The starting design is a helical minibinder of 63 residues, modelled with its first helix lying along the helices of its target, a DUF4142 domain-containing protein.

Target: MDKDAFQRSWSRRTLMSSMMGMVISITAFGQTGSSSPPASNAHRKLSHKELKALIANAKTREDHLRLADYYRAEASRLRKEAEEHQDLATVYTKGDLYEPSKTGAAQHCKQFADFFAHGAAEADQLAAVHQKIADQMK

Starting binder: MSAEEISRLEAYFEALMEVLRDGPSLEAFELLEEVRDSILSYSDEEFEEWLRRFREAMARRRR

Predicted complex (target, then binder):
């Protein structure tokens, strides 16, 4: 199997479909954050380095709650990715009916959707674990 | 769940995110599927061996 050609083909199709699907529904929702919902200016997306440091050094109830919040947000993001890839797989299934030489793209998108959903379940488990640790602390 | 089990789940999650972020391979997906339901029951030696296989699979994508 030609992994490089597969990856380039997958990436181009995913990008095009994601742009089409993304345009309408997200911008209005994201703009509600401009009203400064926080005092939560301390809550921002953790970088990979920050996540590793928090995991390694988590000691307080608040540390574990932060990890739980991080993994909950990841679960939500990963579920959205799973839905998008499932929808894209449907598009490729219809495209395969018209252009059979592109076979395999729908199958690969379905596999991605499954792994995104699996990742969401793993993130939920990690969130629950850290929430439980925090709940057991005073 | 023990600290070791939590750490193992976190390492697995990170491997999964790496595959999803860096572009998939069937080989890497098969390795992830292999331990999906059993990674917590692996010995430390089994988990380290799985990580080596996973790293080799990810590296082969660049050769």
């Amino acid at each position: 199997m030609d992994k490089d050609a597969f990856q380039r083909s997958w990436s181009r199709r995913t990008l095009m479909s994601s742009m089409m699907g993304m345009v309408i529904s997200i911008t209005a929702f994201g703009q509600t954050g401009s009203s400064s919902p926080p005092a939560s200016n301390a809550h921002r997306k953790l970088s990979h380095k920050e996540l590793k440091a928090l995991i390694a050094n988590a000691k307080t109830r608040e540390d574990h709650l932060r990890l739980a919040d991080y993994y909950r947000a990841e679960a939500s993001r990963l579920r959205k990715e799973a839905e998008e890839h499932q929808d894209l797989a449907t598009v490729y299934t219809k495209g395969d009916l018209y252009e059979p030489s592109k076979t395999g793209a729908a199958q690969h998108c379905k596999q991605f959707a499954d792994f995104f959903a699996h990742g969401a379940a793993e993130a939920d488990q990690l969130a629950a674990v850290h929430q439980k640790i925090a709940d057991q602390m005073k | 769940m023990s600290a070791e089990e939590i750490s193992r789940l976190e390492a697995y999650f990170e491997a999964l995110m790496e595959v999803l972020r860096d572009g998939p391979s069937l080989e890497a997906f098969e390795l992830l599927e292999e331990v999906r339901d059993s990674i917590l029951s692996y010995s430390d030696e089994e988990f380290e061996e799985w990580l080596r296989r996973f790293r080799e699979a990810m590296a082969r994508r660049r050769r």

From that helix, the binder's Glu10 and Phe13 reach the surface around the target's Leu126, while its Leu20 meets the target's Phe112, Phe115 and Phe116. The binder's second helix and the following loop add contacts near the target's Phe115 and His118. All structures and outcomes here are computed: they are plausible predictions that no experiment has checked.

Each mutant carries swaps in the binder and is compared with the baseline, the best design so far.

Problem: What happens on changing phenylalanine 13 to valine and arginine 36 to threonine?

Solution: The mutant underperforms in silico. Val13 is too short to reach the target's Tyr71 and Leu78, which Phe13 touches. Thr36 stays against the target's His118 but loses arginine's hydrogen bond to it and the salt bridge to the target's Asp114. The binder shifts, and either swap could be responsible.

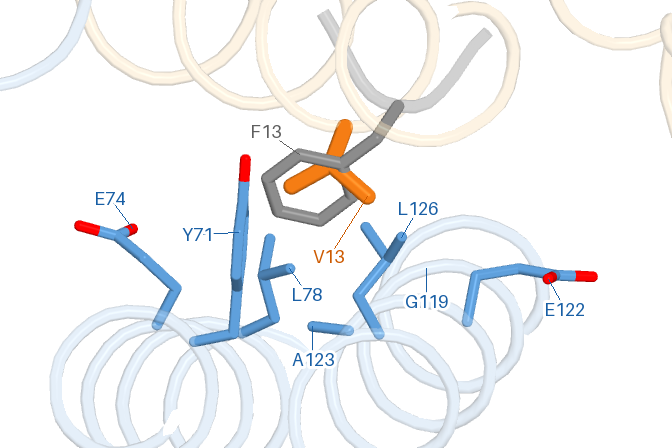
Phenylalanine 13 to valine, with the old side chain gray, the new one orange, and target residues including Tyr71, Leu78 and Leu126 blue. Each close-up shows one of several predicted models, with close polar atoms joined by dashes; the text follows the consensus of the predictions, so the two can differ.

Problem: How about glutamate 10 to aspartate, tyrosine 12 to phenylalanine and leucine 20 to glutamine?

Solution: The trio is predicted to be very harmful. The model cannot place the binder reliably, so only the old contacts offer clues. Glu10 and Tyr12 hydrogen-bond to the target's His130 and His118 respectively. Aspartate shortens the reach, phenylalanine lacks the hydroxyl, and glutamine brings polarity to Leu20's oily site.

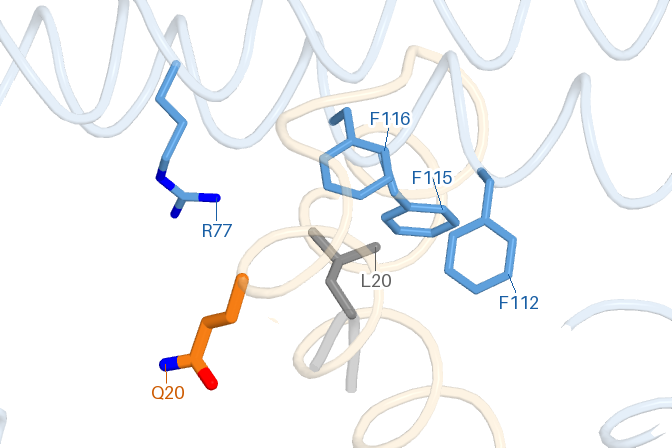
Leucine 20 to glutamine, overlaid on the baseline pose near the target's Phe112, Phe115 and Phe116.

Problem: What comes of phenylalanine 13 to lysine with leucine 20 to glutamate?

Solution: This mutant underperforms badly in silico, and its position on the target is uncertain. Both original side chains lie against largely nonpolar surfaces, where a charge would probably pay heavily for shedding its water.

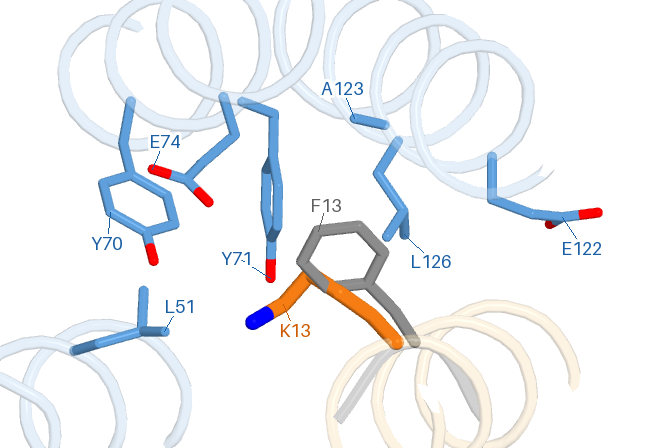
Phenylalanine 13 to lysine, overlaid on the baseline pose near the target's Tyr71, Glu74 and Leu126.

Problem: And glutamate 10 to methionine, phenylalanine 13 to arginine and glutamate 14 to aspartate?

Solution: Great harm is predicted, with no dependable arrangement of the complex. Methionine cannot replicate Glu10's hydrogen bond to the target's His130, arginine replaces a well-packed ring with a charge, and aspartate may fall short of Glu14's partner, the target's His48.

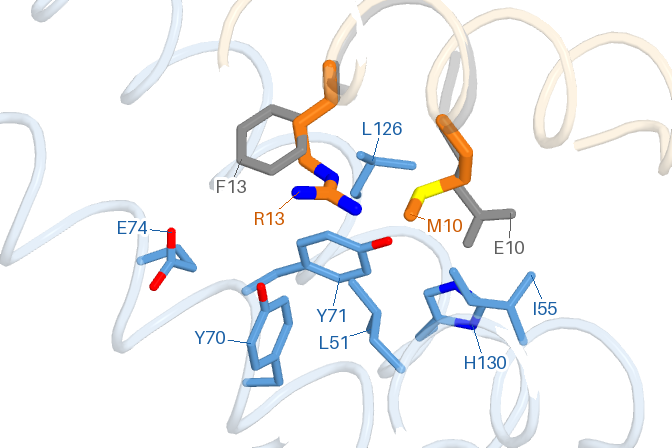
Phenylalanine 13 to arginine and glutamate 10 to methionine, overlaid on the baseline pose near the target's Ile55, Tyr71 and His130.

Problem: What about phenylalanine 13 to isoleucine and leucine 20 to tyrosine?

Solution: The pair underperforms in silico, again without a trustworthy pose. Both positions stay largely hydrophobic, so shape may matter too: isoleucine lacks Phe13's flat face, and tyrosine could crowd the target's phenylalanines around binder position 20.

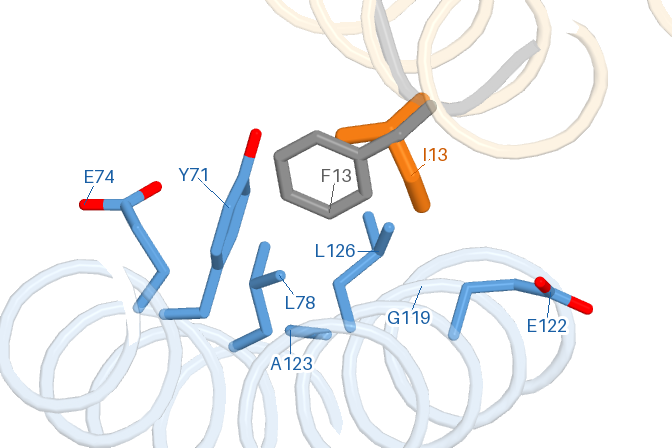
Phenylalanine 13 to isoleucine, overlaid on the baseline pose near the target's Tyr71, Leu78 and Leu126.

Problem: How does the design respond to glutamate 10 to histidine and phenylalanine 13 to tyrosine?

Solution: It outperforms the baseline in silico. His10 keeps glutamate's contacts with the target's Ile55, Leu126 and His130, while also touching and hydrogen-bonding to the target's Tyr71. Tyr13 preserves the ring's packing, extends it to the target's Glu122, and offers its hydroxyl to the target's Glu74. Rings with polar edges seem to suit this mixed surface. Both swaps join the baseline.

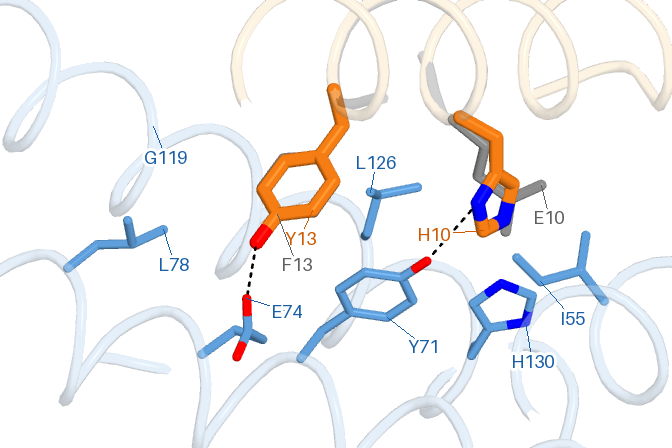
Phenylalanine 13 to tyrosine and glutamate 10 to histidine, with the target's Tyr71, Glu74, Leu126 and His130.

Problem: What follows from glutamate 5 to glutamine, tyrosine 12 to glutamate and tyrosine 42 to glutamate?

Solution: The set is predicted to be harmless but no improvement, so the baseline stands. Binder positions 5 and 42 have little to do with the target. Glu12 gives up tyrosine's hold on the target's His118 and sits near the like-charged target Glu122. As the binder shifts, its Arg36 also leaves that histidine. The contacts do not explain why this costs so little.

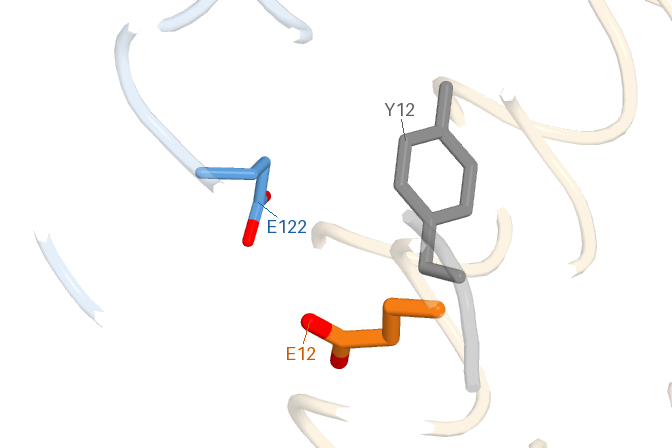
Tyrosine 12 to glutamate, beside the target's Glu122.

Problem: What is the effect of methionine 1 to phenylalanine and serine 41 to arginine?

Solution: These swaps are predicted to be harmful. Phe1 rests on the target's Val129 just as methionine does, and binder position 41 has no lasting contact either way. The pose moves, but the contacts reveal no cause.

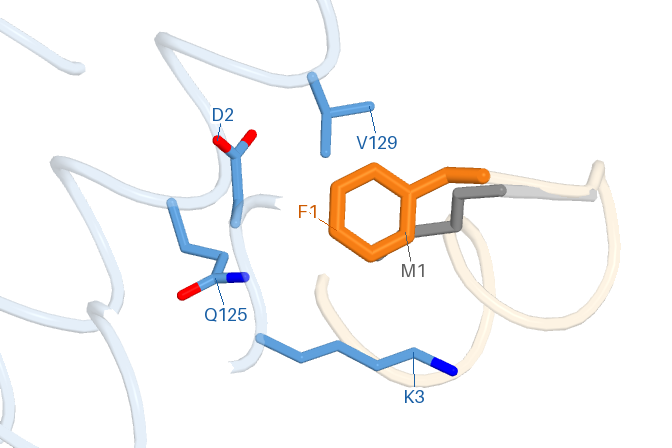
Methionine 1 to phenylalanine, near the target's Gln125 and Val129.

Problem: What if we change tyrosine 13 to phenylalanine and phenylalanine 29 to leucine?

Solution: The mutant draws level in silico and is not kept. Phe13 retains the packing but loses the hydrogen bond to the target's Glu74. Leu29 stays on the target's Phe115 and adds its Gln111. Unless the swaps offset each other, the ring at position 13 matters more than its hydroxyl.

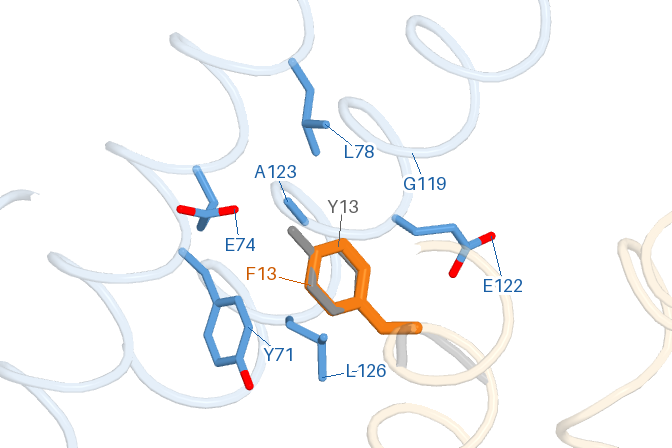
Tyrosine 13 to phenylalanine, among the target's Tyr71, Glu74, Leu78 and Leu126.

Problem: How do glutamate 5 to threonine and glutamate 33 to isoleucine fare?

Solution: They are predicted to be harmless, without a gain, and the baseline is unchanged. Binder position 5 remains off the interface. In a shifted pose, Ile33 removes an acid near the target's Asp114 but also loses touch with the target's Phe115, effects that may cancel.

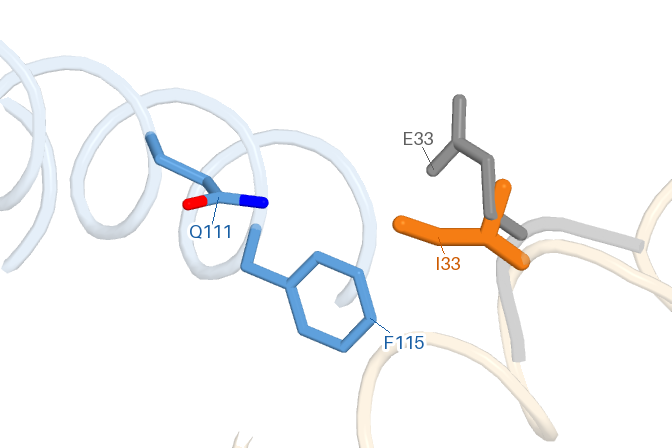
Glutamate 33 to isoleucine, near the target's Gln111 and Phe115.

Problem: What do leucine 9 to glutamine and leucine 16 to tyrosine do?

Solution: Together they underperform in silico. Gln9 trades packing on the target's Gln125 for a hydrogen bond to it. Tyr16 spreads from the target's His118 onto Phe115 and Gly119, and hydrogen-bonds to that phenylalanine's backbone. However, the binder moves and its Tyr12 comes off the target's His118. New hydrogen bonds need not make a better overall fit.

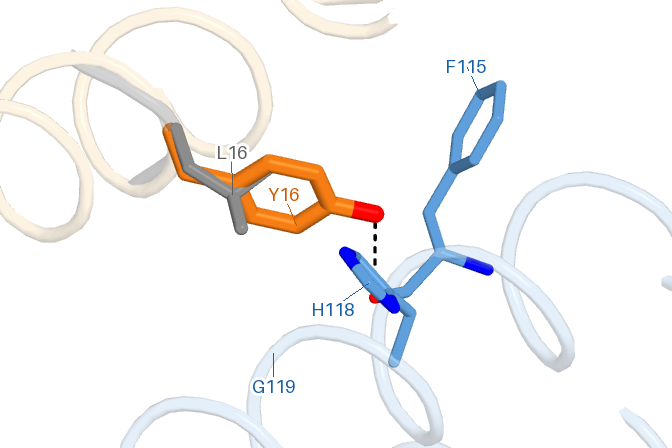
Leucine 16 to tyrosine, with the target's Phe115, His118 and Gly119.

Problem: What results from alanine 3 to glutamate, glutamate 4 to serine and proline 24 to leucine?

Solution: The combination is predicted to be helpful, and all three swaps carry forward. The contacts leave this unexplained. Binder positions 3 and 4 form no stable contacts, and Leu24 here loses proline's packing on the target's Phe112. An effect on the binder's own fold is possible.

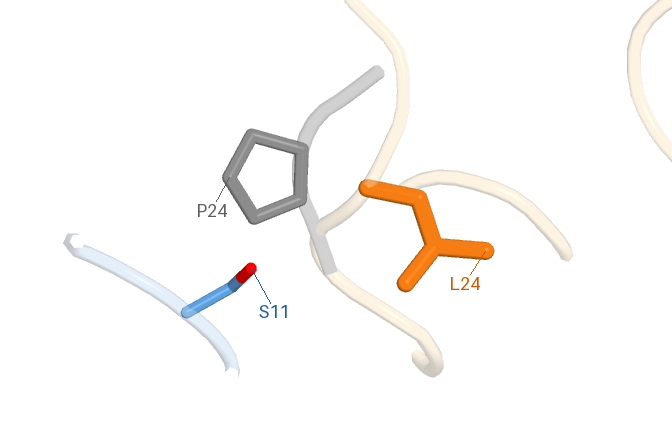
Proline 24 to leucine, near the target's Ser11.

Problem: How about tyrosine 12 to histidine with arginine 61 to aspartate?

Solution: The mutant underperforms by a wide margin in silico. His12 hydrogen-bonds to the target's Glu122 and abandons the target's His118, which also loses its bond from the binder's Arg36 as the pose shifts. Yet the glutamate 12 mutant tolerated similar losses. Asp61 has no steady target contact but reverses a charge in the binder's third helix, so the cause remains open.

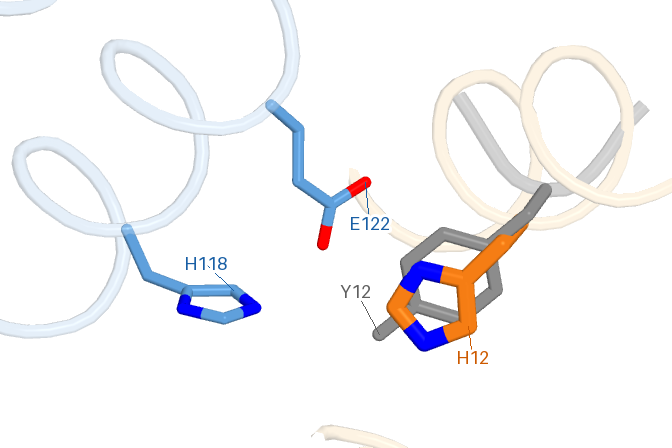
Tyrosine 12 to histidine, with the target's His118 and Glu122.

Problem: What happens with leucine 9 to tyrosine, leucine 20 to isoleucine and arginine 36 to leucine?

Solution: The prediction is that they are strongly harmful. The binder shifts, and Tyr9 leaves the target's Gln125, only grazing its Leu126. Ile20 keeps leucine's partners, the target's Phe115 and Phe116. Leu36 can form neither the salt bridge to the target's Asp114 nor the hydrogen bond to its His118. The losses point toward positions 9 and 36, though neither is tested alone.

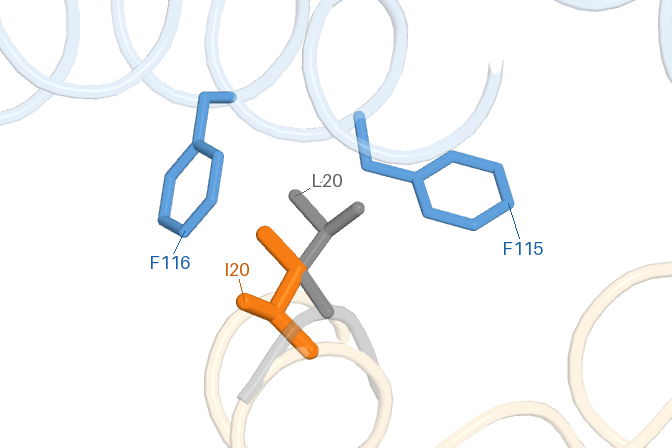
Leucine 20 to isoleucine, against the target's Phe115 and Phe116.

Problem: And arginine 8 to lysine with phenylalanine 29 to leucine?

Solution: This pair outperforms in silico and enters the baseline. Binder position 8 stays positive and off the interface, while Leu29 takes over the ring's contact with the target's Phe115. The pose adjusts, but no new contact explains the gain. Leu29 also appeared in a neutral mutant, so it cannot simply take the credit.

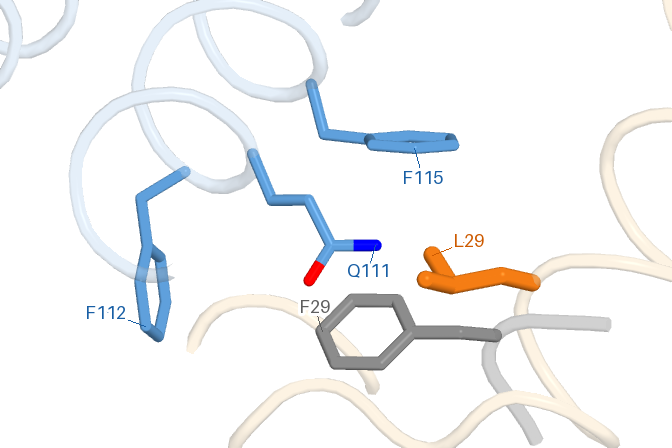
Phenylalanine 29 to leucine, near the target's Gln111, Phe112 and Phe115.

Problem: What comes of tyrosine 13 to glutamine, leucine 20 to lysine and leucine 29 to isoleucine?

Solution: The swaps are predicted to be harmful. Gln13 hydrogen-bonds to the backbone of the target's Gly119 but lets go of its Glu74, Leu78 and Glu122. Lys20 forms a salt bridge with the target's Glu81, leaving its Phe112 and Phe115, both of which Ile29 touches. The shifted binder also loses the contacts of its Tyr12 and Leu16 with the target's His118. The new polar links apparently cannot repay the lost packing.

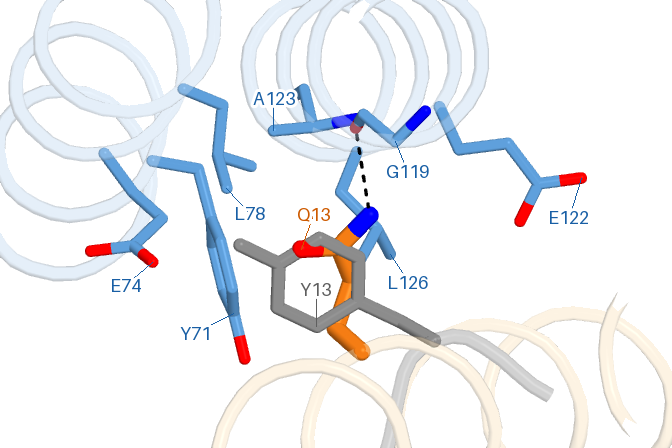
Tyrosine 13 to glutamine, with the target's Tyr71, Glu74, Leu78 and Gly119.

Problem: How do glutamate 14 to leucine and glutamate 33 to arginine turn out?

Solution: They underperform in silico. Leu14, like glutamate, only brushes the target's His48 and Leu51. Arg33 stays on the target's Phe115 and removes the like charge near its Asp114, but forms no salt bridge. The pose changes and the binder's Arg36 loses its hydrogen bond to the target's His118, perhaps disturbed by the neighbouring positive charge.

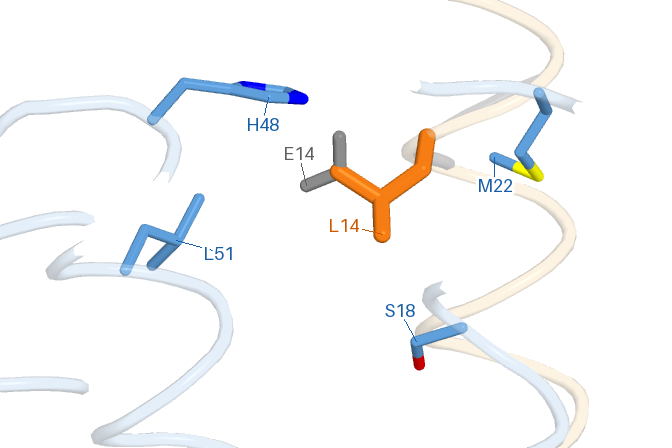
Glutamate 14 to leucine, near the target's His48 and Leu51.

Problem: What about histidine 10 to phenylalanine and leucine 20 to methionine?

Solution: This mutant underperforms severely in silico, and the model finds no convincing placement. Phenylalanine cannot make His10's hydrogen bonds to the target's Tyr71 and His130, and flexible methionine may fit the target's aromatic cluster less well than Leu20.

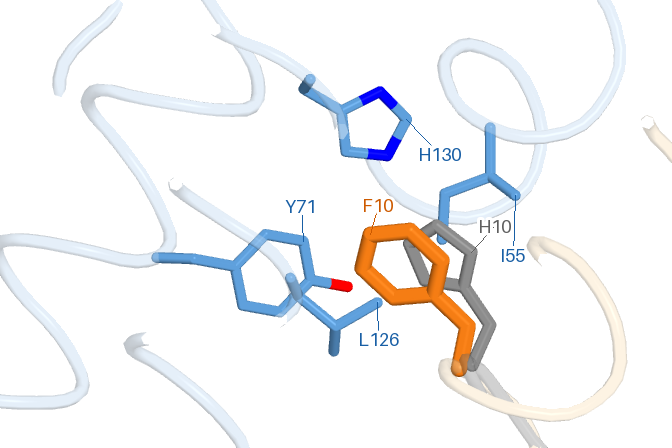
Histidine 10 to phenylalanine, overlaid on the baseline pose near the target's Ile55, Tyr71, Leu126 and His130.

The best design overall is the baseline reached with arginine 8 to lysine and phenylalanine 29 to leucine. It also carries Glu3, Ser4, His10, Tyr13 and Leu24, the last now resting on the target's Gln111 and Phe112. It far outperforms the start in silico, with a confidently modelled interface.

Final binder: MSESEISKLHAYYEALMEVLRDGLSLEALELLEEVRDSILSYSDEEFEEWLRRFREAMARRRR

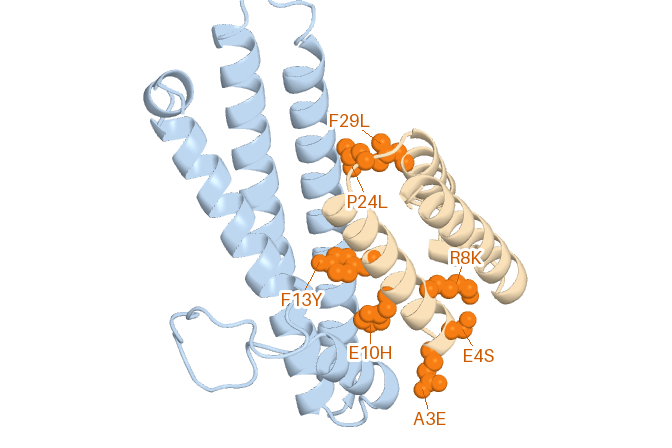
The final complex, with the target pale blue, the binder pale orange and side chains that differ from the start as orange spheres.

The predictions favor an interface carried by the binder's first helix. Position 13 prefers an aromatic ring, tyrosine or phenylalanine, against the target's Tyr71, Leu78, Ala123 and Leu126. Position 10 suits histidine, which packs while hydrogen-bonding to the target's Tyr71 and His130. Position 20 suits leucine among the target's Phe112, Phe115 and Phe116. Every mutant that replaced it did worse, although always with other swaps present.

Around this core, the predictions favor leucines at binder positions 9, 16 and 29, and Arg36 hydrogen-bonding to the target's His118. The binder's Tyr12 shares that partner but seems less essential. They argue against charged or nonaromatic side chains at position 13, polar ones at 20, purely nonpolar ones at 10, and swaps that buy a new hydrogen bond or salt bridge at the expense of existing packing.